# Editing a nanobody against the C-terminal domain of yeast VPS28

The target was the C-terminal domain of vacuolar protein sorting-associated protein 28 (VPS28) from Saccharomyces cerevisiae: FNAKYVAEATGNFITVMDALKLNYNAKDQLHPLLAELLISINRVTRDDFENRSKLIDWIVRINKLSIGDTLTETQIRELLFDLELAYKSFYALLD

The starting binder was a nanobody (VHH): QVQLVESGGGLVQAGGSLRLSCAASRYISDNSIMAWFRRAPGKEREFVAAIEWSGGSTYYADSVKGRFTISRDHAKNTVSLQMNSLRPEDTAVYYCAILRLREAGGSYYVYDYWGQGTRVTVSA

Co-folded model of the target and the binder:
């Protein structure tokens, strides 16, 4: 694995998960973070891993929101849970 | 605007196979992701499979892993979904989508475009 790409993807995972923990819930805040995370993971590996597809699923779900809409508290918890599992699986894939 | 046209749906018995195809009307950018989603009656649309257009990375929902295979053909501007070992719970309208990644103002954005869908019915 490319060390710089791994560092970027790891940083992006942490950035999105921290934003969710701080209760950032607006489409305009979360969409760019999720998009950048998707891109950075793709630079690291072509391999699938558990919950990798959830990132695509959430981006599509968020795209259905109107400009200015927010995710509910339930959706934020669900997204955070999905990303935490994806991060664990991504980390396990390295090595 | 890109237009997506799905084909290959139909009626099949459980255990059977179908191959879905999706043709794009315009050039697909290298950083696009082509995906299949499905919607069963009375349910929300759900992710099935995706492939990166340039890099070829594939992603699958857990429910279809090992049974479905997504592939792309750059020359024909198409993405396909080979569906094997079909089950009644795979019955749905299957939608092709393109997710286009764009950078603007130092930020990344994903735009999605959708086909009309093709119906798959799996009988017991």
């Amino acid at each position: 694995f490319n060390a710089k790409y791994v560092a970027e993807a790891t940083g992006n995972f942490i950035t999105v998960m921290d934003a969710l923990k701080l209760n950032y819930n607006a489409k305009d805040q979360l969409h760019p973070l999720l998009a950048e995370l998707l891109i950075s993971i793709n630079r690291v590996t072509r391999d699938d891993f558990e919950n990798r597809s959830k990132l695509i699923d959430w981006i599509v779900r968020i795209n259905k929101l109107s400009i200015g809409d927010t995710l509910t508290e339930t959706q934020i918890r669900e997204l955070l849970f999905d990303l935490e599992l994806a991060y664990k699986s991504f980390y396990a894939l390295l090595d | 605007q890109v237009q997506l046209v799905e084909s290959g749906g139909g009626l099949v018995q459980a255990g059977g196979s179908l191959r879905l195809s999706c043709a794009a009307s315009r050039y697909i950018s290298d950083n696009s992701i082509m995906a299949w989603f499905r919607r069963a009656p009375g349910k929300e649309r759900e992710f099935v499979a995706a492939i990166e257009w340039s890099g070829g990375s594939t992603y699958y929902a857990d429910s279809v892993k090992g049974r479905f295979t997504i592939s792309r053909d750059h020359a024909k501007n198409t993405v396909s979904l080979q569906m094997n070992s079909l089950r009644p719970e795979d019955t749905a309208v299957y939608y092709c989508a393109i997710l286009r990644l764009r950078e603007a103002g130092g930020s990344y954005y994903v735009y999605d475009y959708w086909g009309q869908g093709t119906r798959v019915t799996v009988s017991a």

Residues are numbered sequentially along each chain, not by an antibody scheme. All structures and binding effects described here were predicted by computation, and none was measured in a laboratory.

The site on VPS28 was mostly helical. One stretch ran from His31 to Asn42 and presented the nonpolar Ala35, Leu38 and Ile39. Another, from Arg52 to Lys64, presented Ile56, Ile59 and Val60. The loop between them included Thr45, Arg46 and the acidic Asp48 and Glu50.

In the starting complex, the nanobody's CDR3 lay along the first stretch and reached across to target Ile59 and Asn63. CDR2 met target Asn42, Arg46 and Arg52, while framework residues Phe37, Phe47 and Trp114 rested on the second stretch. Each mutant was made from, and compared with, the best design so far, called the current lead.

1. G56Q, in CDR2, left predicted binding essentially unchanged. Gly56 had no consistent contact with the target, and the glutamine only grazed target Arg46. A long polar side chain apparently found little to do here, and the starting design remained the current lead.

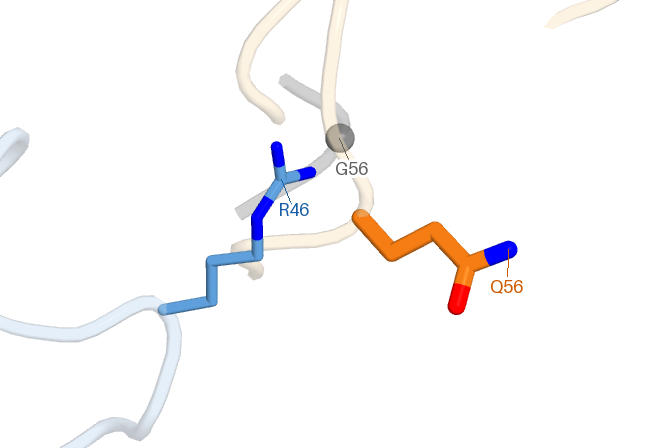
G56Q beside target Arg46, with the old side chain in gray, the new one in orange and the target in blue. Here and below, any dashes link polar atoms that lie close in one sampled model; some don't hold up in repeat predictions, and the text doesn't count them.

2. T58R in CDR2 and D112S in CDR3 were together predicted to impair binding. Thr58 had brushed target Arg46 and Asp48, whereas the arginine brushed only Asp48 and formed no salt bridge. At binder position 112, packing against target Asn63 gave way to a hydrogen bond. Elsewhere, binder Glu52 gained a salt bridge to target Arg52, and binder Ile33 came away from target Leu38. Neither edit could be blamed alone, and both were dropped.

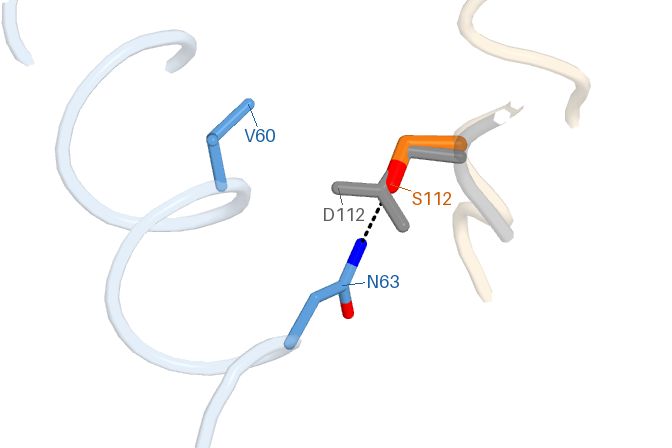
D112S with target Val60 and Asn63.

3. With Y59W in CDR2 and S107V in CDR3, computed binding stayed about level. Tyr59 had hydrogen-bonded to target Asn42 and Arg52. Tryptophan lost those bonds but spread its packing from target Arg52 and Ile56 to Asp48 and Ser53 as well. Val107 settled against target Pro32, which the serine had scarcely reached. Added packing may have offset lost hydrogen bonding, although the edits were not tested separately. The pair was not kept.

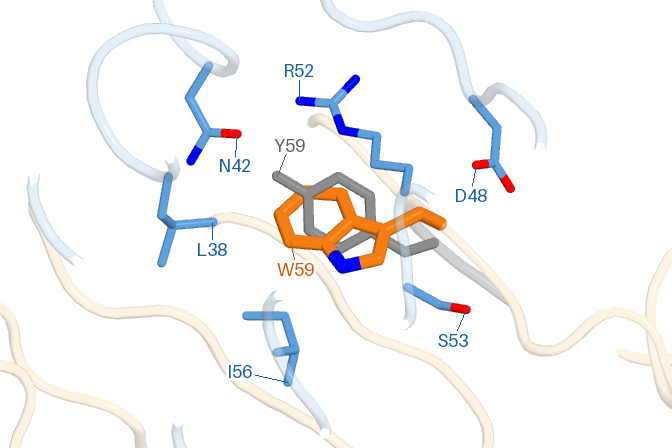
Y59W among target Leu38, Asn42, Asp48, Arg52, Ser53 and Ile56.

4. S107E was predicted to be harmless but brought no gain. The serine's faint contact with target Pro32 disappeared, and the glutamate found no lasting partner. Since designs with serine, valine and glutamate fared alike, binder position 107 probably lay at a tolerant edge of the interface. The current lead stood.

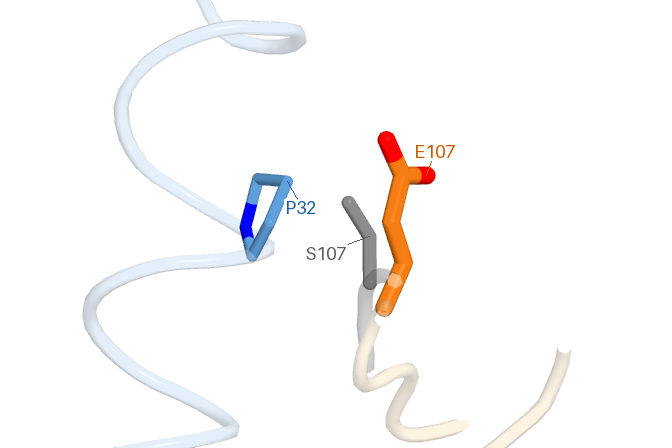
S107E near target Pro32.

5. The CDR3 double mutant Y109T and V110Q underperformed severely in silico. Tyr109 had rested on target His31 and Pro32. Val110 had lain against target Ala35 and Ile59, with backbone hydrogen bonds to His31 and Asn63. In the mutant, the nanobody adopted a different pose, and both new residues made only glancing contacts. Exchanging an aromatic ring and a nonpolar side chain for polar groups plausibly removed an anchor, but each edit's share was unknown. Both were discarded.

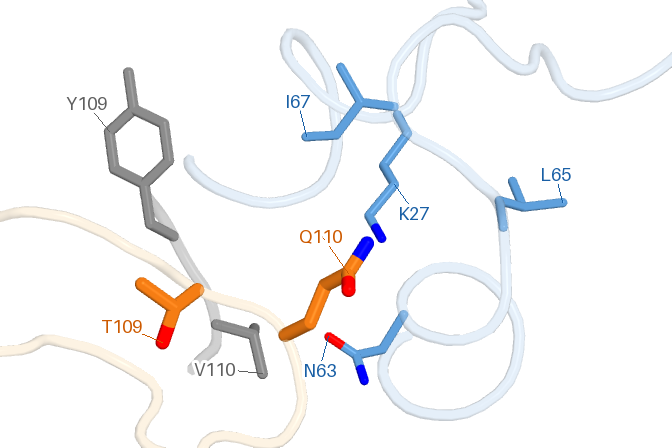
V110Q and Y109T, with the old binder overlaid on the new pose, near target Lys27, Asn63, Leu65 and Ile67.

6. Y108L, in CDR3, slightly improved predicted binding. Leucine lay against target Ala35, Glu36 and Ile39, just as tyrosine had. An aliphatic side chain suits such a largely nonpolar patch, but the unchanged contacts did not explain the small gain. This mutant became the current lead.

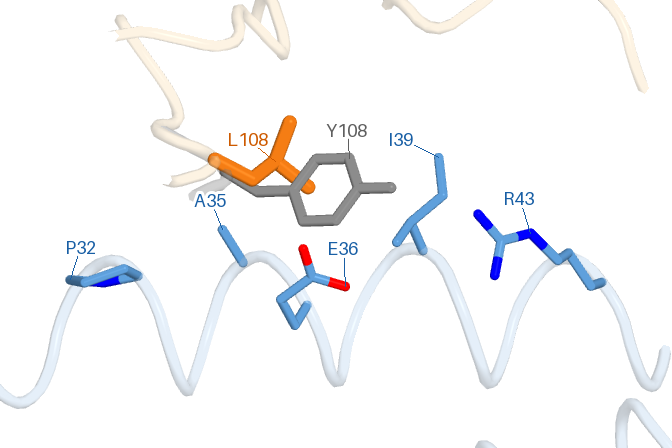
Y108L with target Pro32, Ala35, Glu36, Ile39 and Arg43.

7. L108W made no appreciable difference to computed binding. Tryptophan kept the contacts with target Ala35 and Ile39 but not Glu36, and binder Tyr109 lost its packing against target His31. Because so large a ring was tolerated, smaller size alone was unlikely to account for leucine's edge over tyrosine. Leu108 was retained.

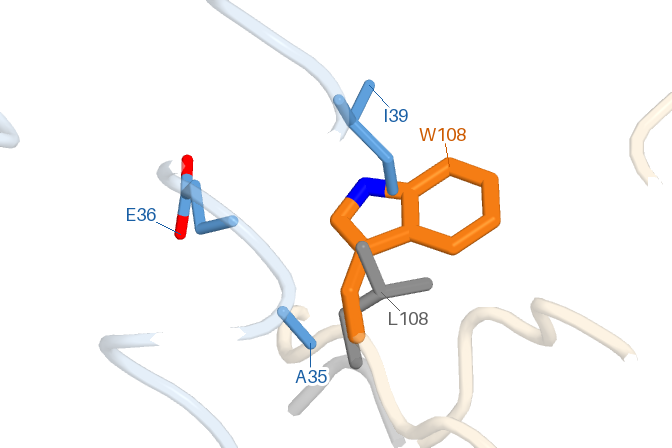
L108W with target Ala35, Glu36 and Ile39.

8. With D112E, computed binding went down sharply. Glutamate preserved the aspartate's charge and its packing against target Asn63, and even added a hydrogen bond to that residue. Farther away, binder Phe47 left target Ser53, and binder Tyr60 lost its backbone hydrogen bond to target Asp48. That bond had also vanished harmlessly in mutants 4 and 7, so the contacts explained the large drop poorly. The extra methylene group may have disturbed how the nanobody sat. Asp112 stayed.

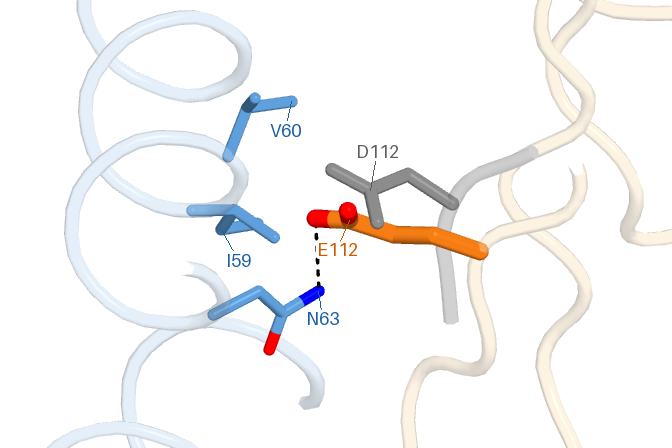
D112E with target Ile59, Val60 and Asn63.

9. L101F and Y111D, both in CDR3, together outperformed the current lead in silico. Leu101 had contacted target Ile39, and the larger phenylalanine covered Leu38 too, a reasonable match for this nonpolar helix face. Binder residue 111 only skimmed target Asn63, whether as tyrosine or aspartate. The ring offered the more obvious explanation, but this mutant alone could not assign the credit. Both edits were carried forward with Y108L.

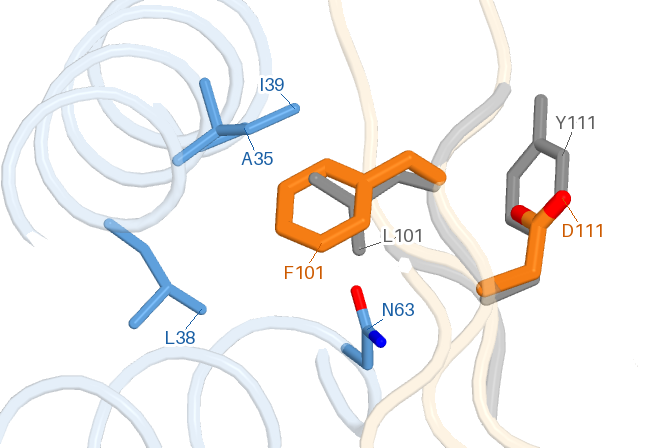
L101F and Y111D with target Ala35, Leu38, Ile39 and Asn63.

10. The reversion D111Y, which left Phe101 in place, reduced predicted binding. Contact with target Asn63 remained marginal, while binder Glu52 lost its hydrogen bond to target Asn42 and binder Tyr59 gained packing against target Ser53. This comparison isolated a contribution from Asp111 that its direct contacts did not explain. An effect on loop shape or overall charge was possible. The current lead kept its aspartate.

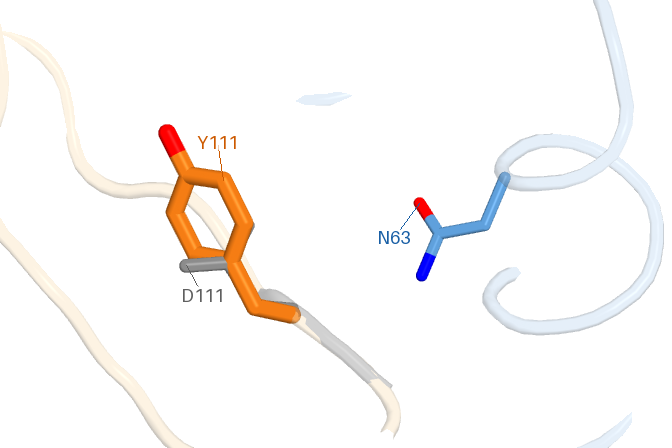
D111Y beside target Asn63.

11. Predicted binding was about the same after E52D, in CDR2. The shorter acid still hydrogen-bonded to target Asn42, though it no longer packed against it. Binder Ser57 and Tyr59 lost hydrogen bonds to target Arg46 and Arg52, respectively, while binder Tyr60 regained its bond to target Asp48 and binder Leu99 met target Ile56. These shifts may have roughly cancelled, and Glu52 was retained.

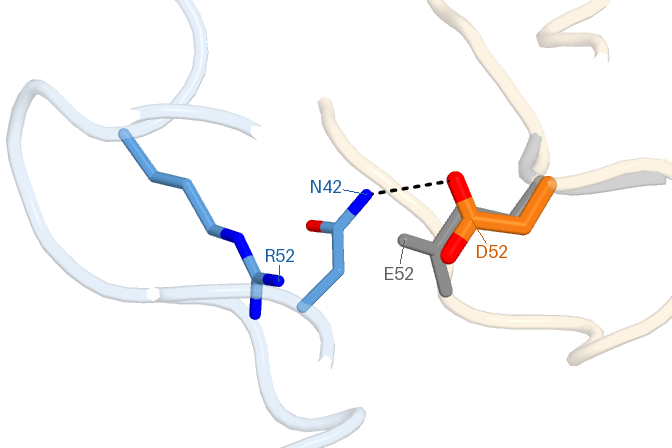
E52D with target Asn42 and Arg52.

12. T58L, in CDR2, was predicted to be helpful. Threonine had made only a light contact with target Asp48, whereas Leu58 formed a backbone-to-backbone hydrogen bond with target Arg46. Binder Ser57 moved its hydrogen bond from the backbone of target Arg46 to that of Thr45. Binder Phe37 and Tyr59 gained packing against target Ile56 and Leu38, respectively, although binder Glu52 lost its bond to target Asn42. Because leucine's new bond used main-chain atoms, its side chain probably acted indirectly, by changing how CDR2 lay along the target loop. This mutant became the current lead.

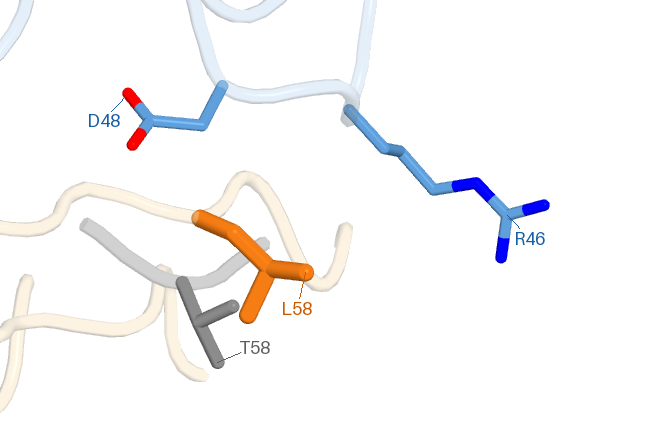
T58L with target Arg46 and Asp48.

13. V110L, in CDR3, performed on a par with the current lead in silico. Leucine preserved the backbone hydrogen bonds to target His31 and Asn63 and the packing against Ile59, but lost contact with Ala35. The backbone bonds may have mattered more than the exact shape of the nonpolar side chain. The edit was not adopted.

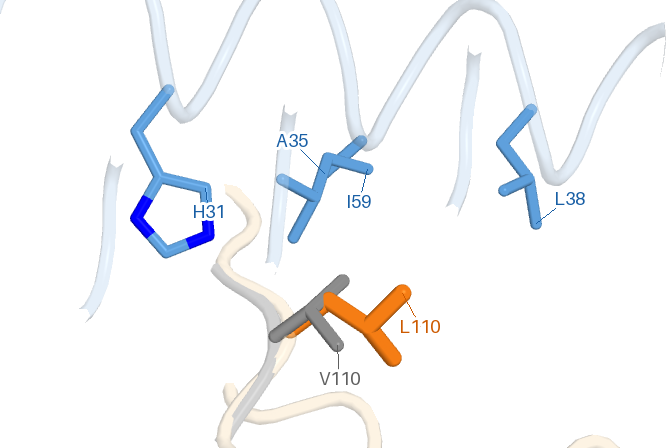
V110L with target His31, Ala35, Leu38 and Ile59.

14. V110M left computed binding essentially where it was. Methionine kept the same backbone hydrogen bonds and the contact with target Ile59, while trading target Ala35 for Leu38. Binder position 110 thus appeared to accept several nonpolar side chains, with no reward for extra length. Val110 remained.

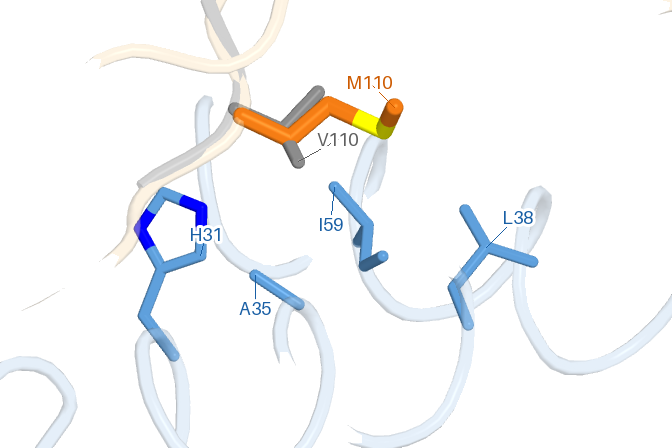
V110M with target His31, Ala35, Leu38 and Ile59.

The best design overall was mutant 12, which carried T58L, L101F, Y108L and Y111D. Its predicted binding was greatly improved over the start, and its interface was modelled with confidence.

Its sequence was: QVQLVESGGGLVQAGGSLRLSCAASRYISDNSIMAWFRRAPGKEREFVAAIEWSGGSLYYADSVKGRFTISRDHAKNTVSLQMNSLRPEDTAVYYCAILRFREAGGSLYVDDYWGQGTRVTVSA

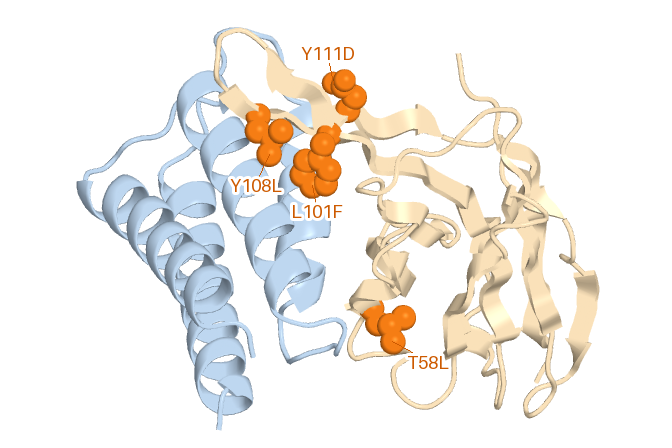
The final complex, with the target in pale blue, the binder in pale orange and the side chains changed by T58L, L101F, Y108L and Y111D as orange spheres.

Taken together, the predictions favored nonpolar cover for both helical stretches. Binder Phe101 and Leu108 lay over target Ala35 and Ile39, and position 108 also accepted aromatic rings. The unedited framework residues Phe37, Phe47 and Trp114 between them covered target Ile56 and Val60. Binder Tyr109 and a nonpolar residue at 110 appeared to anchor CDR3, aided by backbone hydrogen bonds to target His31 and Asn63.

Around this core, the predictions favored leucine at binder position 58, with its backbone paired to the target loop, as well as aspartate over tyrosine at 111 and aspartate over glutamate at 112. Binder positions 52, 56, 59 and 107 tolerated the substitutions tried without benefiting from them. The changes to avoid, on this computed evidence, were pairing Arg58 with Ser112 and, above all, lengthening Asp112 to glutamate or replacing Tyr109 and Val110 together with polar residues.